Tuning a nanobody against an anti-sigma factor antagonist

The target is an anti-sigma factor antagonist from Marinactinospora thermotolerans, or possibly one domain of it: MHAPCAHDAPLLVPAPVEIDMDVADEFGRHLTEAIAAGPRRVIVDMTRTVFCDSSGISAIMAAFNRIHAGGPLLCLAAPHPRVRRVLTIVGLDLLMPVHADLDEALTG

The starting nanobody is: QVQLQESGGGLVQAGGSLRLSCAASGSISSEYVMTWYRQAPGKQREWVATMLVLGLPEYASSVEGRFTLSRDNAKNTVYLQMNSLKPEDTAVYYCNLVQRGDDYWGQGTQVTVSS

The site is a largely hydrophobic, helical surface, with the target's Ile57, Ser58, Met61 and Asn65 on one side and Ile89 through Leu95 on the other. The nanobody meets it mainly through CDR2, helped by CDR1, CDR3 and framework Trp47. Residues are numbered sequentially along each chain, without an antibody numbering scheme.

Every structure and outcome here comes from computation, with no affinity measured. Each trial mutates the baseline, the best nanobody so far, and is compared with it.

Problem: In CDR2, Leu56 rests on the target's Ile57, while Glu58 hydrogen-bonds to target Ser58 and leans on Met61. What do Leu56Phe and Glu58Asp do together?

Solution: Predicted affinity falls, and the baseline stays. No reliable pose emerges, so the cause is uncertain: the ring may fit poorly, or the shorter acid may not reach its partner.

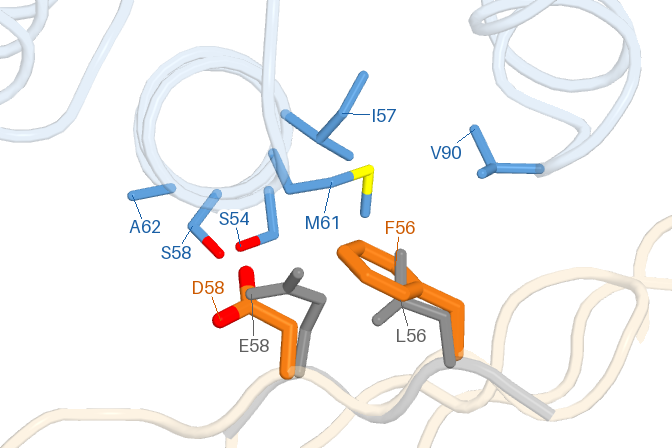
Leu56Phe and Glu58Asp near target Ile57, Ser58 and Met61, with old side chains in gray, new ones in orange and target residues in blue. Here and below, any dashes link polar atoms that lie close in one sampled model; the discussion ignores those that don't recur across predictions.

Problem: CDR2's Leu52 contacts target Met61 and Leu92. Val53 sits against target Val90 and Gly91, with a backbone hydrogen bond to Val90, and CDR3's Arg100 grazes target Leu94. How do Leu52Trp, Val53Leu and Arg100Val fare?

Solution: The set is predicted to destabilize the complex and is dropped. The binding geometry is unresolved. Tryptophan may be too bulky here, but no mutation can be blamed alone.

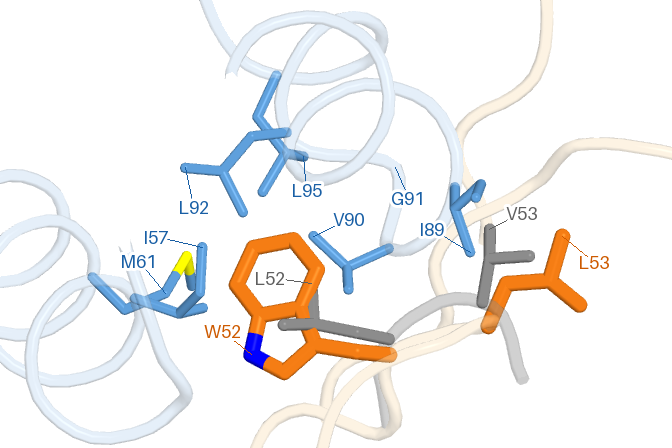
Leu52Trp and Val53Leu, overlaid on the earlier pose, near target Met61, Val90, Gly91 and Leu92.

Problem: Tyr32 in CDR1 brushes target Leu94, while Leu54 and Leu56 in CDR2 cover target Ile89 and Ile57. What follows from Tyr32Pro, Leu54Lys and Leu56Pro?

Solution: Computed binding goes down, leaving the baseline in place. Without a trustworthy pose, we can only infer that a charge beside isoleucine, or prolines constraining the loops, may be costly.

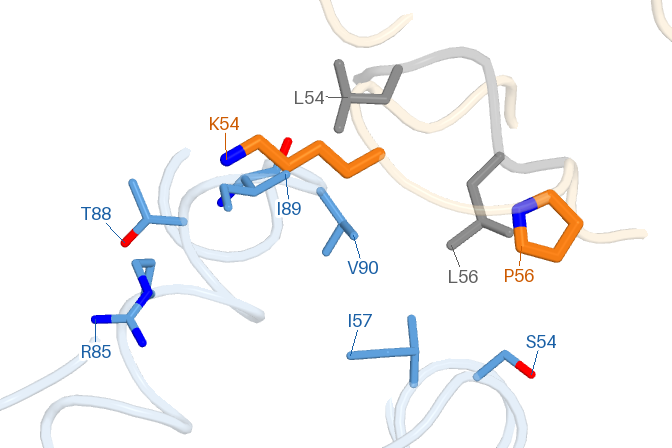
Leu54Lys and Leu56Pro, overlaid on the earlier pose, near target Ile57 and Ile89.

Problem: In CDR1, Ile28 has no lasting target contact and Glu31 only skims target Leu94. Val53 lies on target Val90 and Gly91. What about Ile28Val, Glu31Arg and Val53Met?

Solution: The modelled interaction gets much stronger, and all three mutations enter the baseline. Arg31 forms a salt bridge with target Asp93, hydrogen-bonds to the backbone of Thr88 and lies against Leu94. Met53 keeps valine's contacts, Val28 remains uninvolved, and the nanobody's Val33 gains target Gly91. Replacing a negative charge with a positive one near Asp93 is the likeliest explanation, though it is not tested alone.

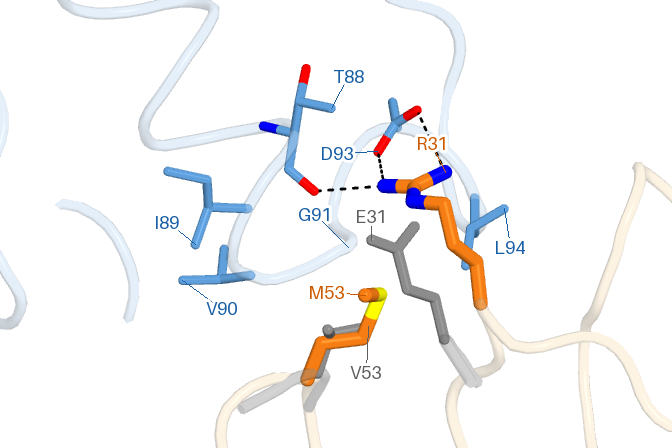
Glu31Arg and Val53Met beside target Thr88, Val90, Gly91, Asp93 and Leu94.

Problem: Tyr32 and Arg100 each make only glancing contact with target Leu94. What happens with Tyr32Gln and Arg100Pro?

Solution: Predicted affinity rises, and both are carried forward. Gln32 remains marginal, but Pro100 settles against Leu94. Its compact nonpolar ring plausibly suits the leucine and may stiffen CDR3, although Gln32 could also contribute.

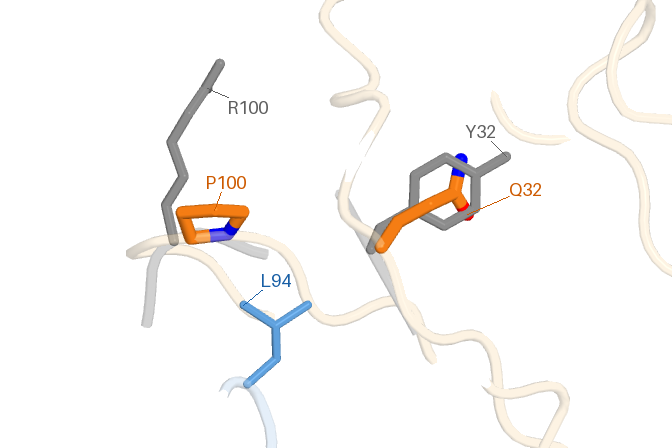
Arg100Pro and Tyr32Gln near target Leu94.

Problem: Arg31 engages target Thr88, Asp93 and Leu94. In CDR3, Gln99 grazes that leucine and Pro100 rests on it. Where do Arg31Gln, Gln99Leu and Pro100Phe lead?

Solution: Computed binding drops sharply, so the baseline holds. The variant has no dependable pose. Glutamine cannot form the salt bridge, and losing proline may loosen CDR3, but these effects cannot be separated.

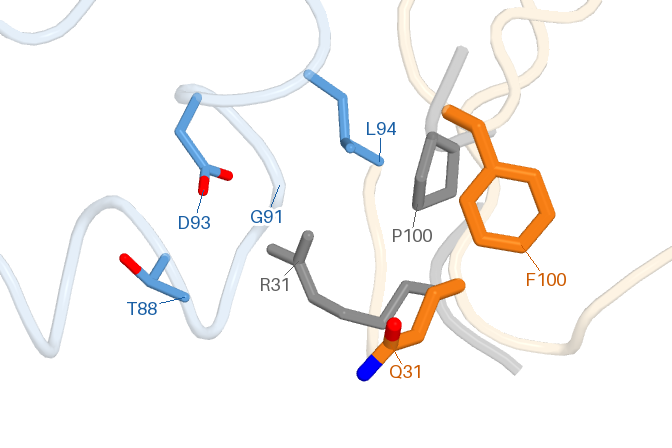
Arg31Gln and Pro100Phe near target Thr88, Asp93 and Leu94.

Problem: Asp102 in CDR3 makes no consistent contact with the target. What does Asp102Gly do?

Solution: It is predicted to destabilize the complex severely and is discarded. No clear pose results, and the contacts do not explain the loss. Glycine might make the loop too flexible.

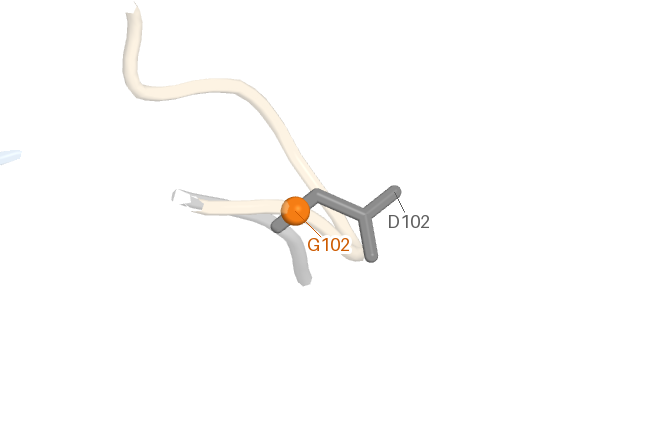
Asp102Gly, overlaid on the earlier pose, with no target residue close enough to draw.

Problem: Arg31 pairs with target Asp93, and Leu54 contacts target Ile89. How does the complex respond to Arg31Asn and Leu54Met?

Solution: The modelled interaction gets much weaker, and neither mutation is kept. Met54 still meets Ile89, but Asn31 loses the salt bridge and the Thr88 hydrogen bond, merely brushing Leu94. The nanobody's Val98 also loses target Leu95. The short, neutral asparagine is the likelier cause.

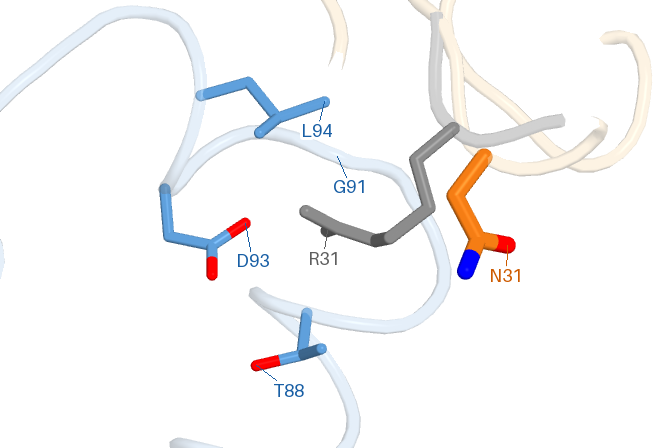
Arg31Asn near target Thr88, Asp93 and Leu94.

Problem: Glu58 hydrogen-bonds to target Ser58 and lies against both that serine and Met61. What is the effect of Glu58Val?

Solution: The mutation is predicted to stabilize the complex and joins the baseline. Val58 gives up the hydrogen bond but still touches both residues. The nanobody's Trp47 gains target Ala62, and Leu56 again contacts target Ile57, as it did at the start. A branched hydrocarbon probably suits Met61 while avoiding the cost of partly burying a charge.

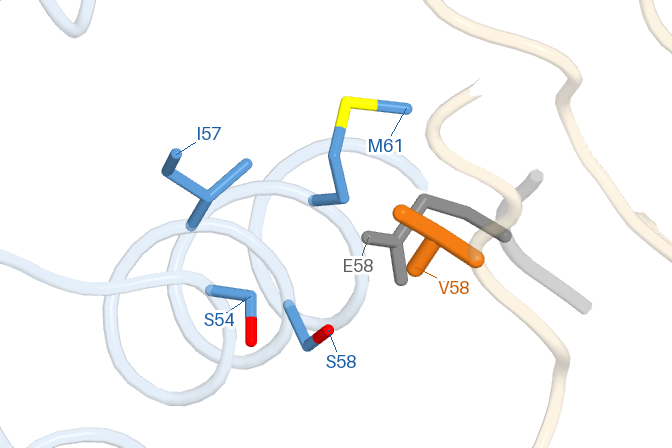
Glu58Val beside target Ile57, Ser58 and Met61.

Problem: CDR1's Val33 touches target Gly91 and Leu95, Leu52 now contacts target Met61 and Val90, and Val58 covers target Ser58 and Met61. What comes of Val33Ser, Leu52Gln and Val58Arg?

Solution: Predicted affinity falls steeply, and the baseline is unchanged. No convincing pose is found. Each mutation puts a polar or charged group against a mostly nonpolar surface, which probably trades good packing for the cost of shedding water.

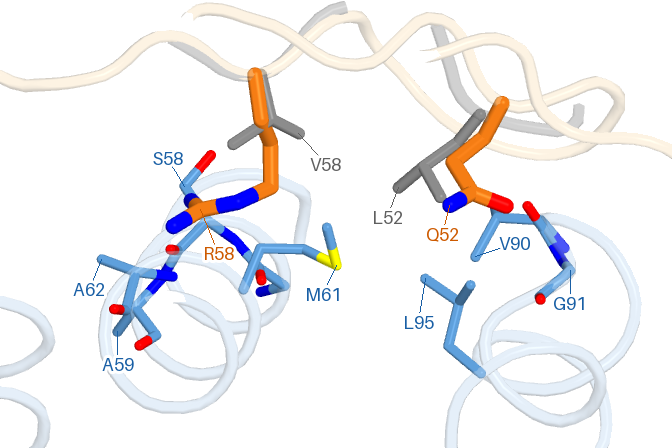
Leu52Gln and Val58Arg, overlaid on the earlier pose, near target Ser58, Met61 and Val90.

Problem: Met53 lies on target Val90 and Gly91, and Val58 on target Ser58 and Met61. How do Met53Tyr and Val58Asn compare?

Solution: Computed binding goes far down, and the pair is set aside. Tyr53 keeps its packing and backbone bond with Val90 but loses Gly91. Asn58 touches Met61 and hydrogen-bonds to target Ser58. That bond evidently does not make up for an awkward ring, a more polar position 58, or both.

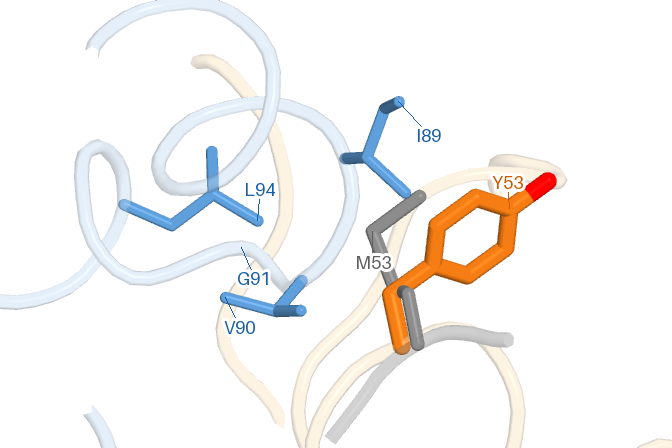
Met53Tyr near target Ile89, Val90 and Gly91.

Problem: Met53 contacts target Val90 and Gly91, with a backbone hydrogen bond to the valine. What does Met53Leu do alone?

Solution: Predicted affinity is about level, so methionine stays. Leu53 preserves those contacts and adds target Ile89, while Val33 loses target Gly91. The similarly sized nonpolar side chains seem interchangeable, and the backbone bond needs neither in particular.

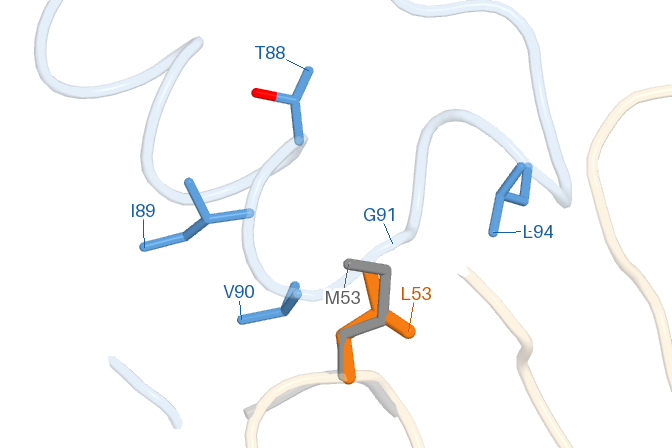
Met53Leu near target Ile89, Val90 and Gly91.

Problem: Leu54 meets target Ile89, Val58 meets target Ser58 and Met61, and CDR3's Val98 meets target Leu94 and Leu95. What happens with Leu54Asp, Val58Ala and Val98Leu?

Solution: Together they are predicted to destabilize the complex greatly, and none is retained. The nanobody shifts position. Asp54 and Leu98 have no stable contacts, Ala58 keeps only Met61, and Val33 leaves target Gly91 and Leu95. Charge beside Ile89, less bulk at 58 and a different shape at 98 could each contribute.

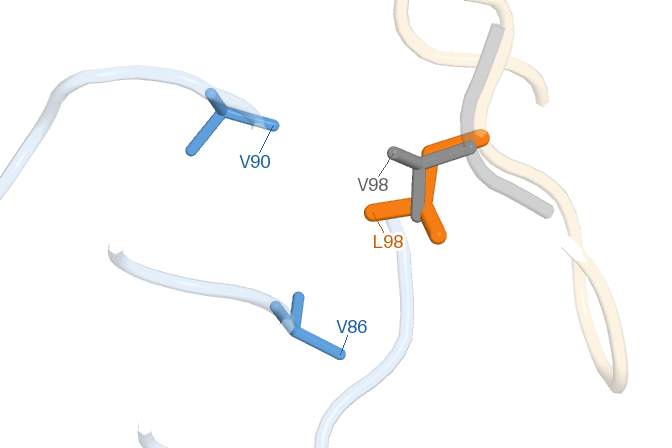
Val98Leu near target Val86 and Val90, with the old nanobody overlaid on the new pose.

Problem: Arg31 reaches target Thr88, Asp93 and Leu94, and Val58 sits against target Ser58 and Met61. What do Arg31Gln and Val58Ser bring?

Solution: The modelled interaction weakens greatly, and the baseline stands. Gln31 only skims Leu94, and the nanobody's new serine touches only Met61. Again a neutral amide at 31 accompanies a large loss, suggesting that charge matters, though the serine may share the blame.

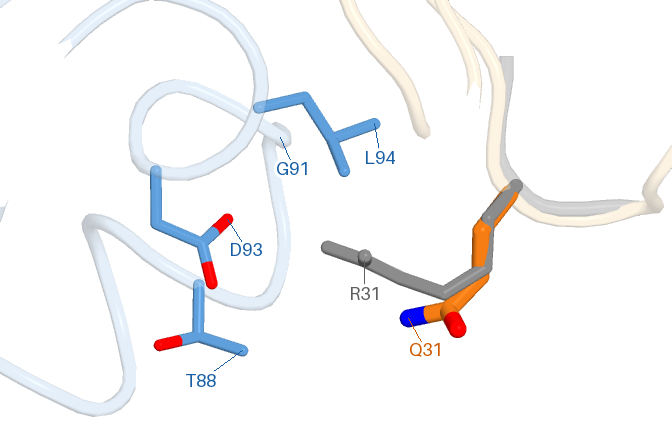
Arg31Gln near target Thr88, Asp93 and Leu94.

Problem: Arg31 bonds to target Asp93 and the Thr88 backbone, while CDR3's Asp103 has no persistent target contact. What about Arg31Lys and Asp103Asn?

Solution: Computed binding is essentially unchanged, and the baseline is kept. Lys31 retains the salt bridge and the Leu94 contact without the Thr88 bond, and Asn103 stays uninvolved. A long, positive side chain therefore seems to matter more than arginine's extra hydrogen bond.

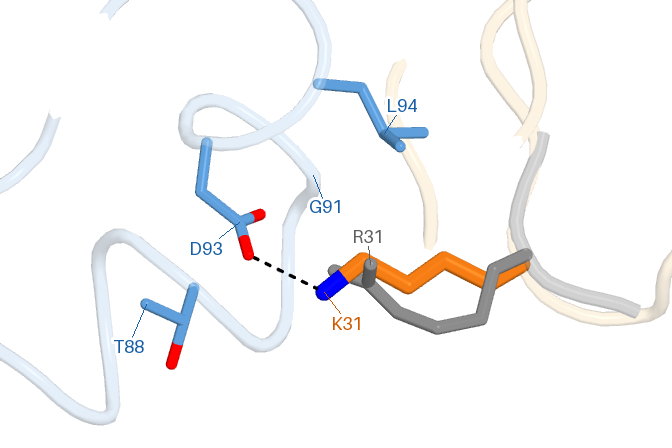
Arg31Lys near target Thr88, Asp93 and Leu94.

Problem: Val33 contacts target Gly91 and Leu95, Leu52 target Met61 and Val90, and Met53 target Val90 and Gly91. How do Val33Leu, Leu52Trp and Met53Ile fare?

Solution: Predicted affinity falls a long way, and the set is dropped. Leu33 adds target Leu94, Trp52 adds target Ile57, Gly91 and Leu92, and Ile53 keeps methionine's contacts. Framework Tyr37 and Gln44 reach target Asn65 and His68, respectively. However, Leu56 loses target Ile57 and Val90, and Val58 loses Met61. The added bulk may displace neighbours that already fit well.

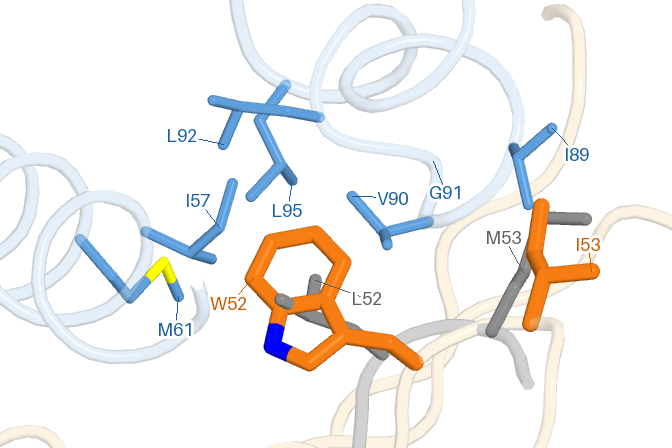
Leu52Trp and Met53Ile near target Ile57, Met61, Val90, Gly91 and Leu92.

Problem: Leu52 lies against target Met61 and Val90, and Met53 against target Val90 and Gly91. What results from Leu52Ile and Met53Trp?

Solution: Computed binding goes down heavily, so neither is adopted. Ile52 keeps leucine's partners. Trp53 holds the backbone bond but exchanges Gly91 for Ile89, and Leu56 loses target Val90. As with tyrosine, a ring at 53 may fit poorly, though isoleucine's different branching could also matter.

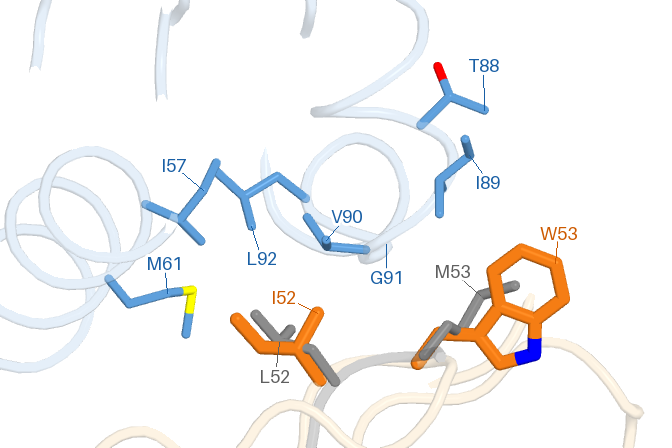
Leu52Ile and Met53Trp near target Met61, Ile89, Val90 and Gly91.

The best design carries Ile28Val, Glu31Arg, Tyr32Gln, Val53Met, Glu58Val and Arg100Pro. It has a confidently modelled interface and much higher predicted affinity than the start: QVQLQESGGGLVQAGGSLRLSCAASGSVSSRQVMTWYRQAPGKQREWVATMLMLGLPVYASSVEGRFTLSRDNAKNTVYLQMNSLKPEDTAVYYCNLVQPGDDYWGQGTQVTVSS

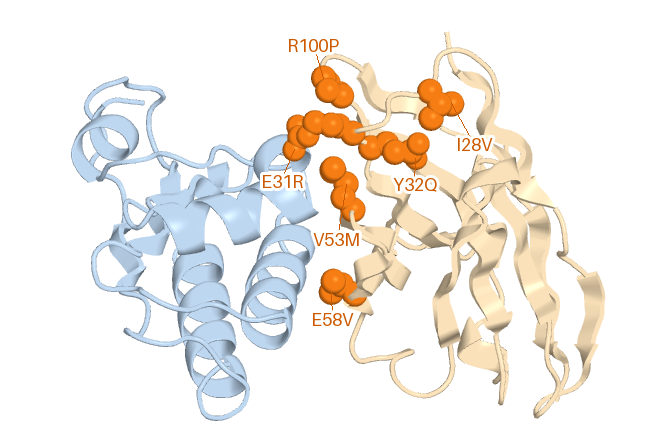
The final complex, with the target in pale blue, the nanobody in pale orange and side chains that differ from the start as orange spheres.

For this target, the predictions favor a closely fitted nonpolar surface with a positive charge at its edge. Arginine or lysine at nanobody position 31 pairs with target Asp93. In CDR2, Leu52, Leu54 and Leu56 cover target Met61, Ile89, Ile57 and Val90, while methionine or leucine at 53 accompanies a backbone bond to Val90. Valine is favored over glutamate at 58, beside target Met61. Val33, Val98 and Pro100 cover the target's Leu94 and Leu95 patch, with Trp47 and Thr50 supporting the Met61 to Asn65 side.

The predictions disfavor neutral amides at 31, aromatic rings at 52 or 53, charges at 54, and polar or very small residues at 58, though these lessons come mostly from combined mutations. Glycine at 102 is disfavored on its own, so even a position without steady target contact deserves care.